Target, an SGNH/GDSL hydrolase family protein: MKDTPPPVGAAFDYSNLSERPPGRVLELLRHRFSGVDRVESRIAVYASQWHEHNLGALAGTAPLWVALGDSITQGVGASSFARGWVMRAHQALDADHVPHRVLNLSVSGARTADVVAHQIPAMIELGVSPALVTVLIGSNDMLRHDHRASLSDHYGQLLHALPHGALVAMPVRTLGPLLTVKRQVEQAAAQGRVVVVPVRLGLRNHSEDHFHPNDLGHQSLADDFLGVLRTRLAVDAQA

Starting design, a 71-residue minibinder: DEARKYVDFATDLFQFFVENVDDDDDDDDDDGISHSDMPFFLADPFKQLSGDTEEDREAYAELVDRLREIM

Predicted complex (target, then binder):
Amino acid sequence: MKDTPPPVGAAFDYSNLSERPPGRVLELLRHRFSGVDRVESRIAVYASQWHEHNLGALAGTAPLWVALGDSITQGVGASSFARGWVMRAHQALDADHVPHRVLNLSVSGARTADVVAHQIPAMIELGVSPALVTVLIGSNDMLRHDHRASLSDHYGQLLHALPHGALVAMPVRTLGPLLTVKRQVEQAAAQGRVVVVPVRLGLRNHSEDHFHPNDLGHQSLADDFLGVLRTRLAVDAQA
Amino acid sequence: DEARKYVDFATDLFQFFVENVDDDDDDDDDDGISHSDMPFFLADPFKQLSGDTEEDREAYAELVDRLREIM
């Protein structure tokens, strides 16, 4: 028998916490708005919880779900780790007897370029094909003019780098720079490269920082992804 | 109600930008963030301000008017 390679978990050193220091504007916003401070204070806690969850996912045998994105995909804005949209969708699929092991590679503050440069390479380095890949990214790209100006180019790179059949979240209604991105995603979906997840978040779906989704917002995101997943699973079962 | 809270927050956020954010992008003390970025702190791409309710549409219209008056 060949020598057993070391466990993947022992070699996988991935941090869900950004190495980028907090910006001065965000620090001032936390000081000025207590709701911003309270929501932001949970980032490190949720990143630590995802790190531990990821170690379990690496050791498991269920089909692999890799979740890509930013603080929203970590569950920031939810009242607890279990109430973030990824955990909600995971629990719902488990209740439907379609279990996954979730490897969450999202990083709070991540922009589209960070998914391309860091998260997708980390996913590829695992050496296994995920059964499910989800991407929810773009909120942080909108916060600075130069990142908005580069958004379309970075989304093109993202769509090229994603595995076929990846689920890509896209708001039902889009304005400004994201309108071009929506067209890029829809074109990629028409070509069969990705699957669009239409998402809808209203004014009542945001936490006390008025930016991240609250518990109802995370449930809404989970439902949007589940709707697409259940349709895909029904079609696959008929084939 | 939630729409009113959002409009009040947005108004306070705009005043925060006026008071604390440098209008000069070339002086990156503010993380490269300028006054022109302020609306995008409110218009998260996954947020649908026009919503499905009359209250949401009224809140969005009021926000636009407040931003025009301040900018």
């Amino acid at each position: 028998m060949k020598d057993t390679p070391p466990p993947v978990g022992a070699a996988f050193d991935y941090s869900n916490l950004s190495e980028r220091p907090p910006g001065r504007v965000l620090e001032l916003l936390r000081h000025r708005f207590s709701g911003v401070d309270r929501v932001e204070s949970r980032i490190a806690v949720y990143a630590s919880q995802w790190h531990e969850h990821n170690l379990g996912a690496l050791a498991g045998t269920a089909p692999l779900w890799v979740a890509l994105g930013d603080s929203i995909t970590q569950g920031v804005g939810a009242s607890s780790f279990a109430r973030g949209w990824v955990m909600r969708a995971h629990q719902a699929l488990d209740a439907d007897h379609v279990p996954h092991r979730v490897l969450n590679l999202s990083v709070s503050g991540a922009r589209t370029a960070d998914v391309v440069a860091h998260q997708i390479p980390a996913m590829i380095e695992l050496g296994v094909s995920p059964a499910l890949v989800t991407v929810l990214i773009g909120s942080n790209d909108m916060l600075r003019h130069d990142h908005r100006a580069s958004l379309s180019d970075h989304y093109g790179q993202l769509l090229h780098a994603l595995p076929h059949g990846a689920l890509v979240a896209m708001p039902v209604r889009t304005l400004g720079p994201l309108l071009t991105v929506k067209r890029q995603v829809e074109q990629a979906a028409a070509q069969g490269r990705v699957v669009v997840v239409p998402v809808r978040l209203g004014l009542r779906n945001h936490s006390e920082d008025h930016f991240h989704p609250n518990d109802l917002g995370h449930q809404s995101l989970a439902d949007d992804f589940l709707g697409v997943l259940r349709t895909r699973l029904a079609v696959d079962a008929q084939a | 109600d939630e729409a009113r809270k959002y409009v009040d927050f947005a108004t306070d956020l705009f005043q925060f930008f006026v008071e604390n954010v440098d209008d000069d992008d070339d002086d990156d003390d503010d993380d490269g963030i300028s006054h022109s970025d302020m609306p995008f702190f409110l218009a998260d791409p996954f947020k649908q301000l026009s919503g499905d309710t009359e209250e949401d549409r009224e809140a969005y219209a009021e926000l636009v008017d407040r931003l025009r008056e301040i900018m």

The site combined hydrophobic patches with basic residues. The binder's first helix lay against target Leu28, Leu29, Phe33 and His210, an acidic loop approached Arg24 and Arg144, and the second helix reached from Met142 and Arg148 to Leu203. All structures and binding outcomes described here were computed, not measured. Each mutant was compared with the reference, the best design up to that point.

The mutant S36Y/F40I came out far behind in the prediction. Binder Ser36 had only grazed target Arg148, whereas Phe40, in the second helix, had packed against Met142, Arg148 and Pro177. No reliable pose was obtained, and the two mutations could not be judged separately.

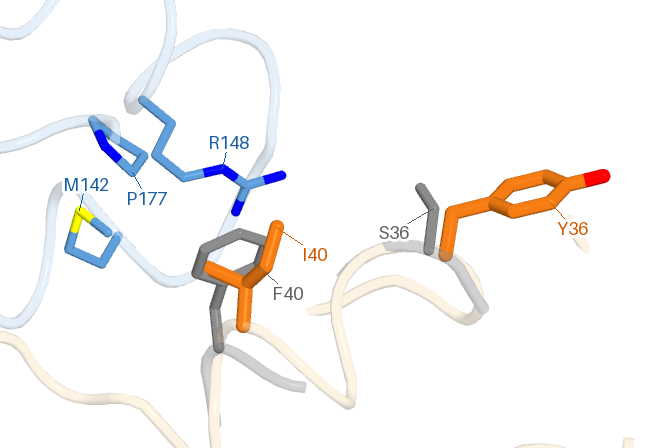
S36Y and F40I with target Met142, Arg148 and Pro177; in close-ups, old side chains are gray, new ones orange and target residues blue. Only one of the repeated predictions is pictured each time, with dashes for its possible hydrogen bonds; a bond that most other predictions lack is treated as absent in the text.

For F40L alone, the predicted effect was strongly negative, again without a dependable pose. Leucine is hydrophobic but lacks a flat ring, which may have been needed to cover target Pro177 and lie against Arg148.

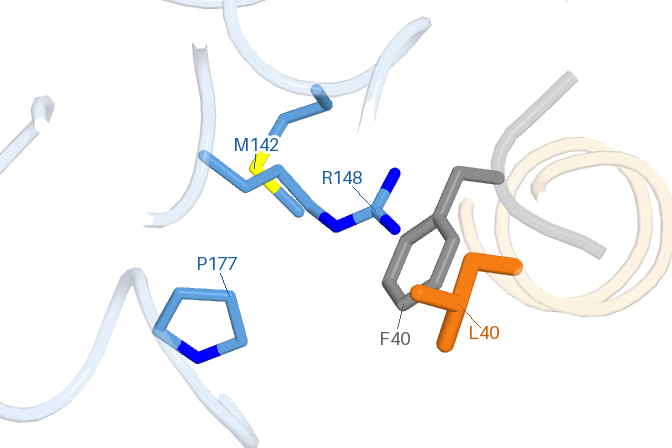
F40L with target Met142, Arg148 and Pro177.

K5N/F40M also fell far behind in the prediction and could not be placed with confidence. Binder Lys5, in the first helix, had scarcely reached target His210. Its share was unknown, but the result was consistent with a preference for an aromatic ring at position 40.

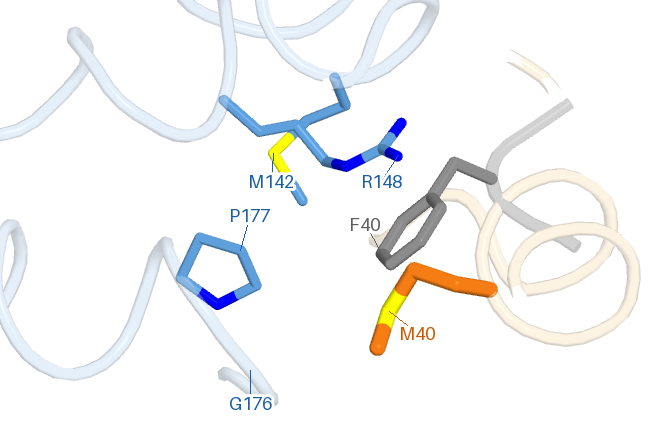
F40M laid onto the earlier design's pose, with target Met142, Arg148, Gly176 and Pro177.

D37E had a large negative predicted effect and left the pose uncertain. In the second helix, binder Asp37 had packed against target Leu143 and Arg144, hydrogen-bonded to the His145 backbone and formed a salt bridge with Arg148. Glutamate keeps the charge, so its extra length probably misplaced the carboxylate.

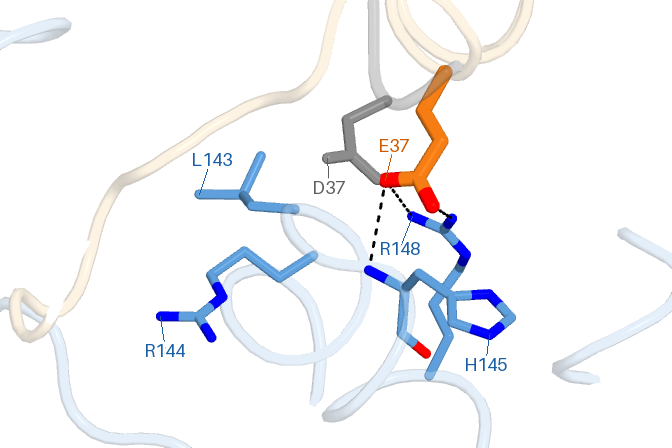
D37E with target Leu143, Arg144, His145 and Arg148.

With D12W/I33F, the design came out far behind in the prediction and had no trustworthy pose. Binder Asp12, in the first helix, had rested on target Phe33, and the loop residue Ile33 on Val25 and Arg144. Either larger side chain could have crowded the interface.

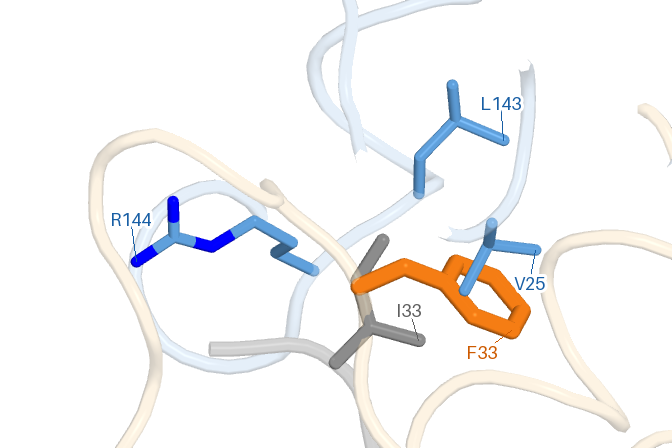
I33F with target Val25, Leu143 and Arg144.

The predicted effect of L13W/F41S was likewise strongly negative, with no confident placement. Binder Leu13 had contacted target Phe33, and Phe41 had covered Leu29 and Leu143. Added bulk at 13, lost hydrophobic surface at 41, or both may have been responsible.

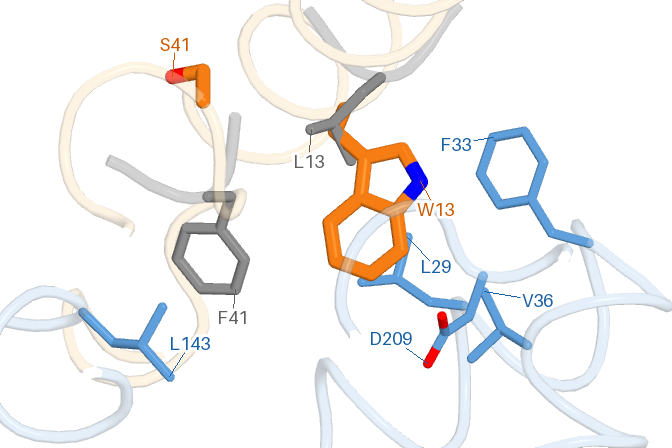
L13W and F41S with target Leu29, Phe33, Val36, Leu143 and Asp209.

N20Y came out about level in the prediction and was not retained. Binder Asn20, in the first helix, had brushed target Leu28, and tyrosine found no stable partner, suggesting a peripheral position. Binder Phe9 gained contact with target Asp209 without evident benefit.

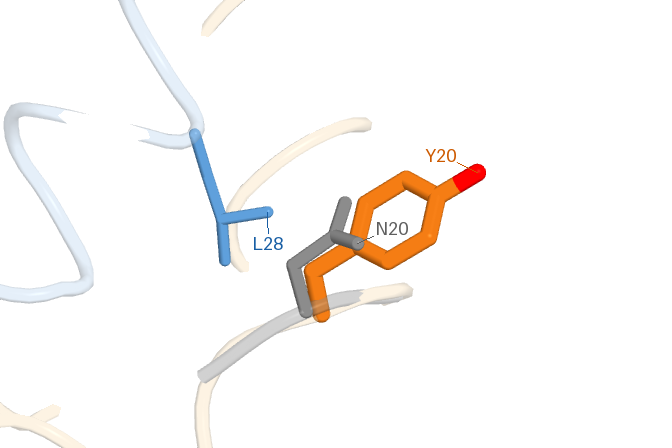
N20Y with target Leu28.

The loop mutation G32D had a negative predicted effect. Binder Gly32 had barely met target Arg144 and His145. The aspartate packed on Val25, hydrogen-bonded to the Arg24 and Val25 backbone, and bonded to Arg144 through its own backbone. However, binder Asp31 lost its bonds to Val25 and Arg144, and Phe41 left target Leu29. The new residue seemed to displace its neighbor, and a bond gained between binder Gln48 and the target Arg173 backbone did not compensate.

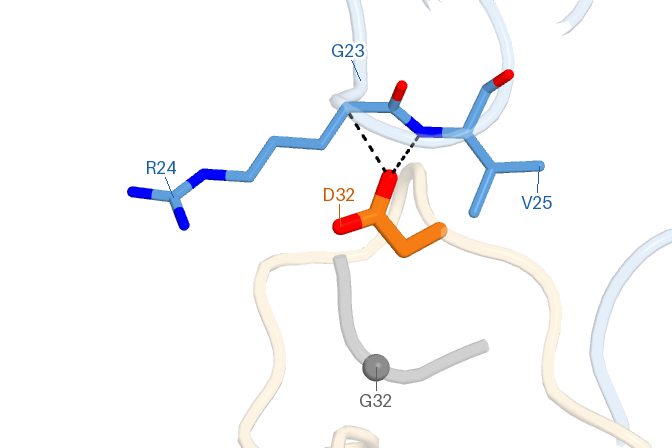
G32D with target Gly23, Arg24 and Val25, the old binder laid onto the new pose.

L49V was roughly neutral in the prediction and was set aside. Binder Leu49, in the second helix, had packed on target Leu203, which the shorter valine hardly reached. Either that contact mattered little, or new packing of binder Phe16 on target Val25 offset it.

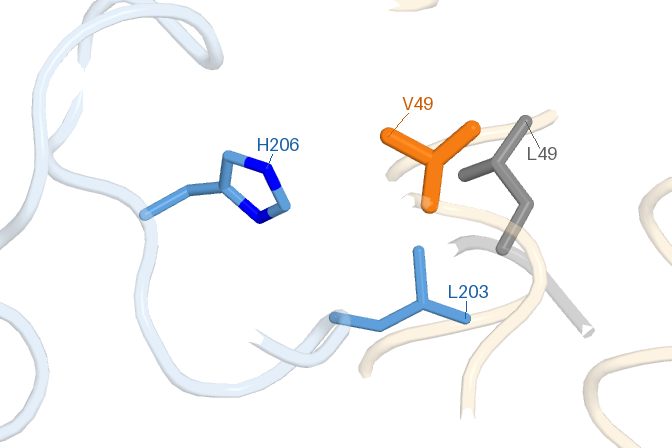
L49V with target Leu203 and His206.

D31Q ended far behind in the prediction, with no reliable pose. Binder Asp31 had sat against target Gly23 and Arg24 and hydrogen-bonded to the backbone of Arg24 and Val25. A short carboxylate is well suited to backbone NH groups, and the longer, neutral glutamine probably fitted them less well.

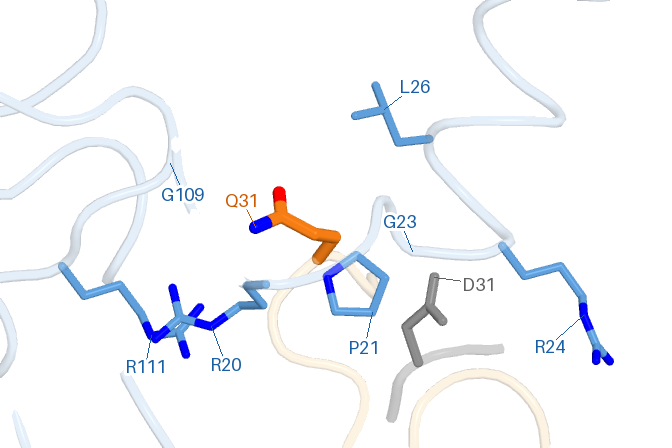
D31Q laid onto the earlier design's pose, with target Arg20, Pro21, Gly23, Arg24, Leu26, Gly109 and Arg111.

For Y6E/D25E, the predicted effect was strongly negative and the pose was unresolved. Binder Tyr6, in the first helix, had packed on target Leu203 and His210, and the loop residue Asp25 had hydrogen-bonded to His145. Replacing a ring with a charge beside leucine was a plausible cause, but was not tested alone.

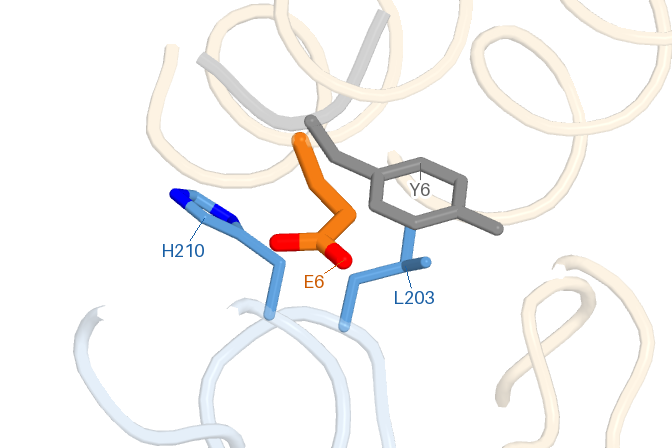
Y6E with target Leu203 and His210.

P45V/L49H came out far ahead in the prediction and became the reference. In the second helix, binder Pro45 had packed on target Met142 and Leu178, whereas Val45 held no steady contact. His49 extended the contact with Leu203 to Leu201, Gly202 and His206, and its backbone hydrogen-bonded to that of Leu203. The pose shifted: binder Leu13 gained target Leu29, and binder Phe17 and Val21 gained Val25, while Tyr6, Asp31 and Asp37 lost packing on Leu203, Arg24 and Leu143, respectively. Both the histidine's broader fit and removal of a helix-constraining proline may have contributed.

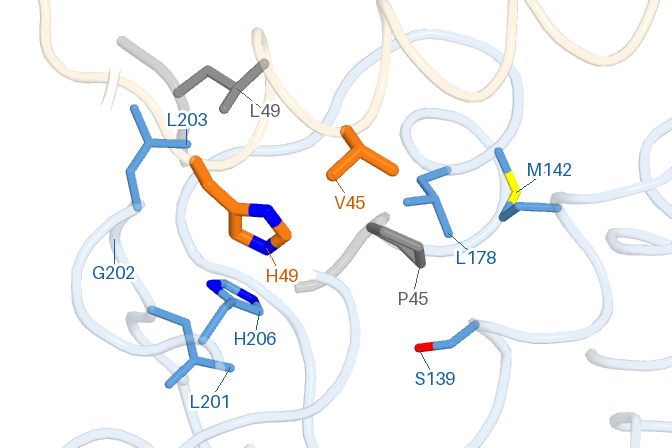
P45V and L49H with target Ser139, Met142, Leu178, Leu201, Gly202, Leu203 and His206.

On this background, D12L/D31H had a large negative predicted effect. Binder Leu12 kept the contact with target Phe33, and Tyr6 regained Leu203. His31, however, only packed on target Leu26, where Asp31 had contacted Gly23 and Val25 and hydrogen-bonded to the backbone of Arg24, Val25 and Leu26. Together with D31Q, this pointed to position 31 as the likelier cause.

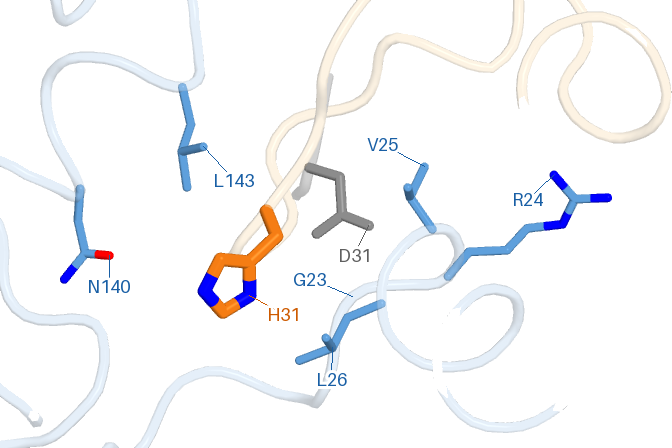
D31H with target Gly23, Arg24, Val25, Leu26, Asn140 and Leu143.

D52E came out behind in the prediction. The binder's loop residue Asp52, originally paired with target Arg200, now formed a salt bridge with Arg173, and glutamate preserved it. Binder Tyr6 regained target Leu203, while Asp31 lost Gly23 and Asp37 lost Arg144. These distant changes did not clearly explain the decline.

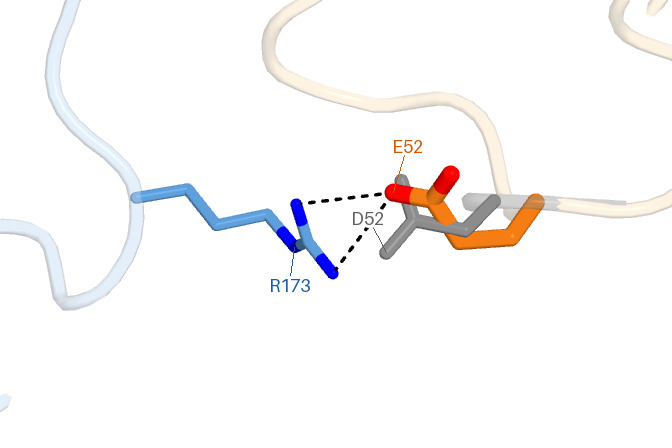
D52E with target Arg173.

The predicted effect of V45H was positive, and this mutant became the reference. Where binder Val45 had lacked a partner, histidine packed against target His206 and Phe211 and hydrogen-bonded to the His210 backbone. Binder Tyr6 also recovered Leu203. A polar ring apparently suited this surface of aromatic side chains and accessible backbone.

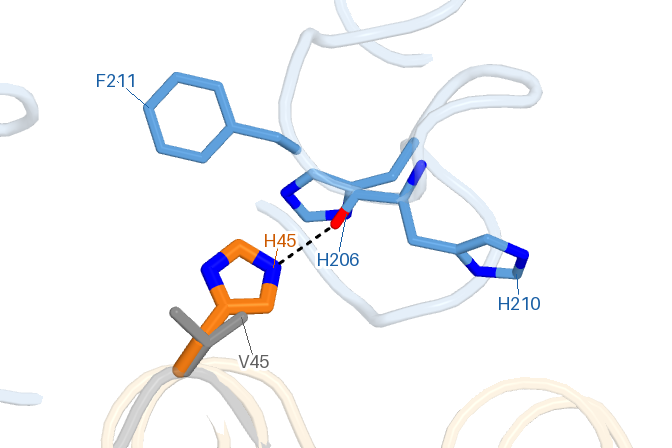
V45H with target His206, His210 and Phe211.

The best design overall carried P45H and L49H. It came out far ahead of the start in the prediction, with a confidently modelled interface.

Final design: DEARKYVDFATDLFQFFVENVDDDDDDDDDDGISHSDMPFFLADHFKQHSGDTEEDREAYAELVDRLREIM

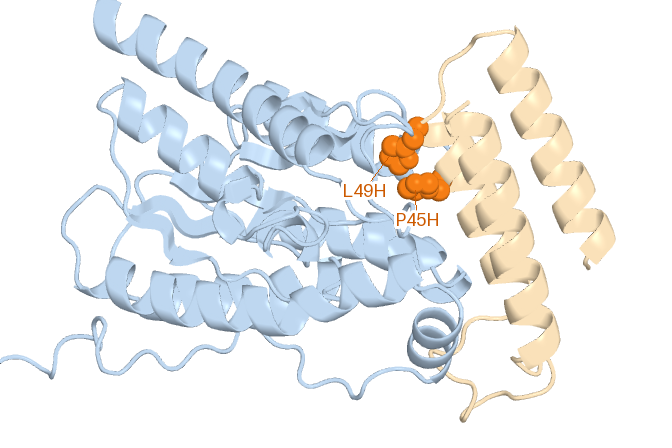
The final complex, with the target pale blue, the binder pale orange and side chains that differ from the start as orange spheres.

For this target, the predictions favored histidine at binder position 45, against target His206, His210 and Phe211, and at 49, along Leu201 to Leu203, although the latter was tested only with P45V. They favored short acidic side chains at 31, near Gly23 and Val25, at 37, beside His145 and Arg148, and at 52, opposite Arg173. Position 40 preferred phenylalanine, against Arg148. Binder Tyr6, Phe9, Leu13, Phe16, Phe17 and Phe41 supplied hydrophobic packing, though none was varied alone. The changes to avoid were lengthening the aspartates at 37 and 52, replacing Asp31, putting a non-aromatic residue at 40, and adding a competing carboxylate at 32.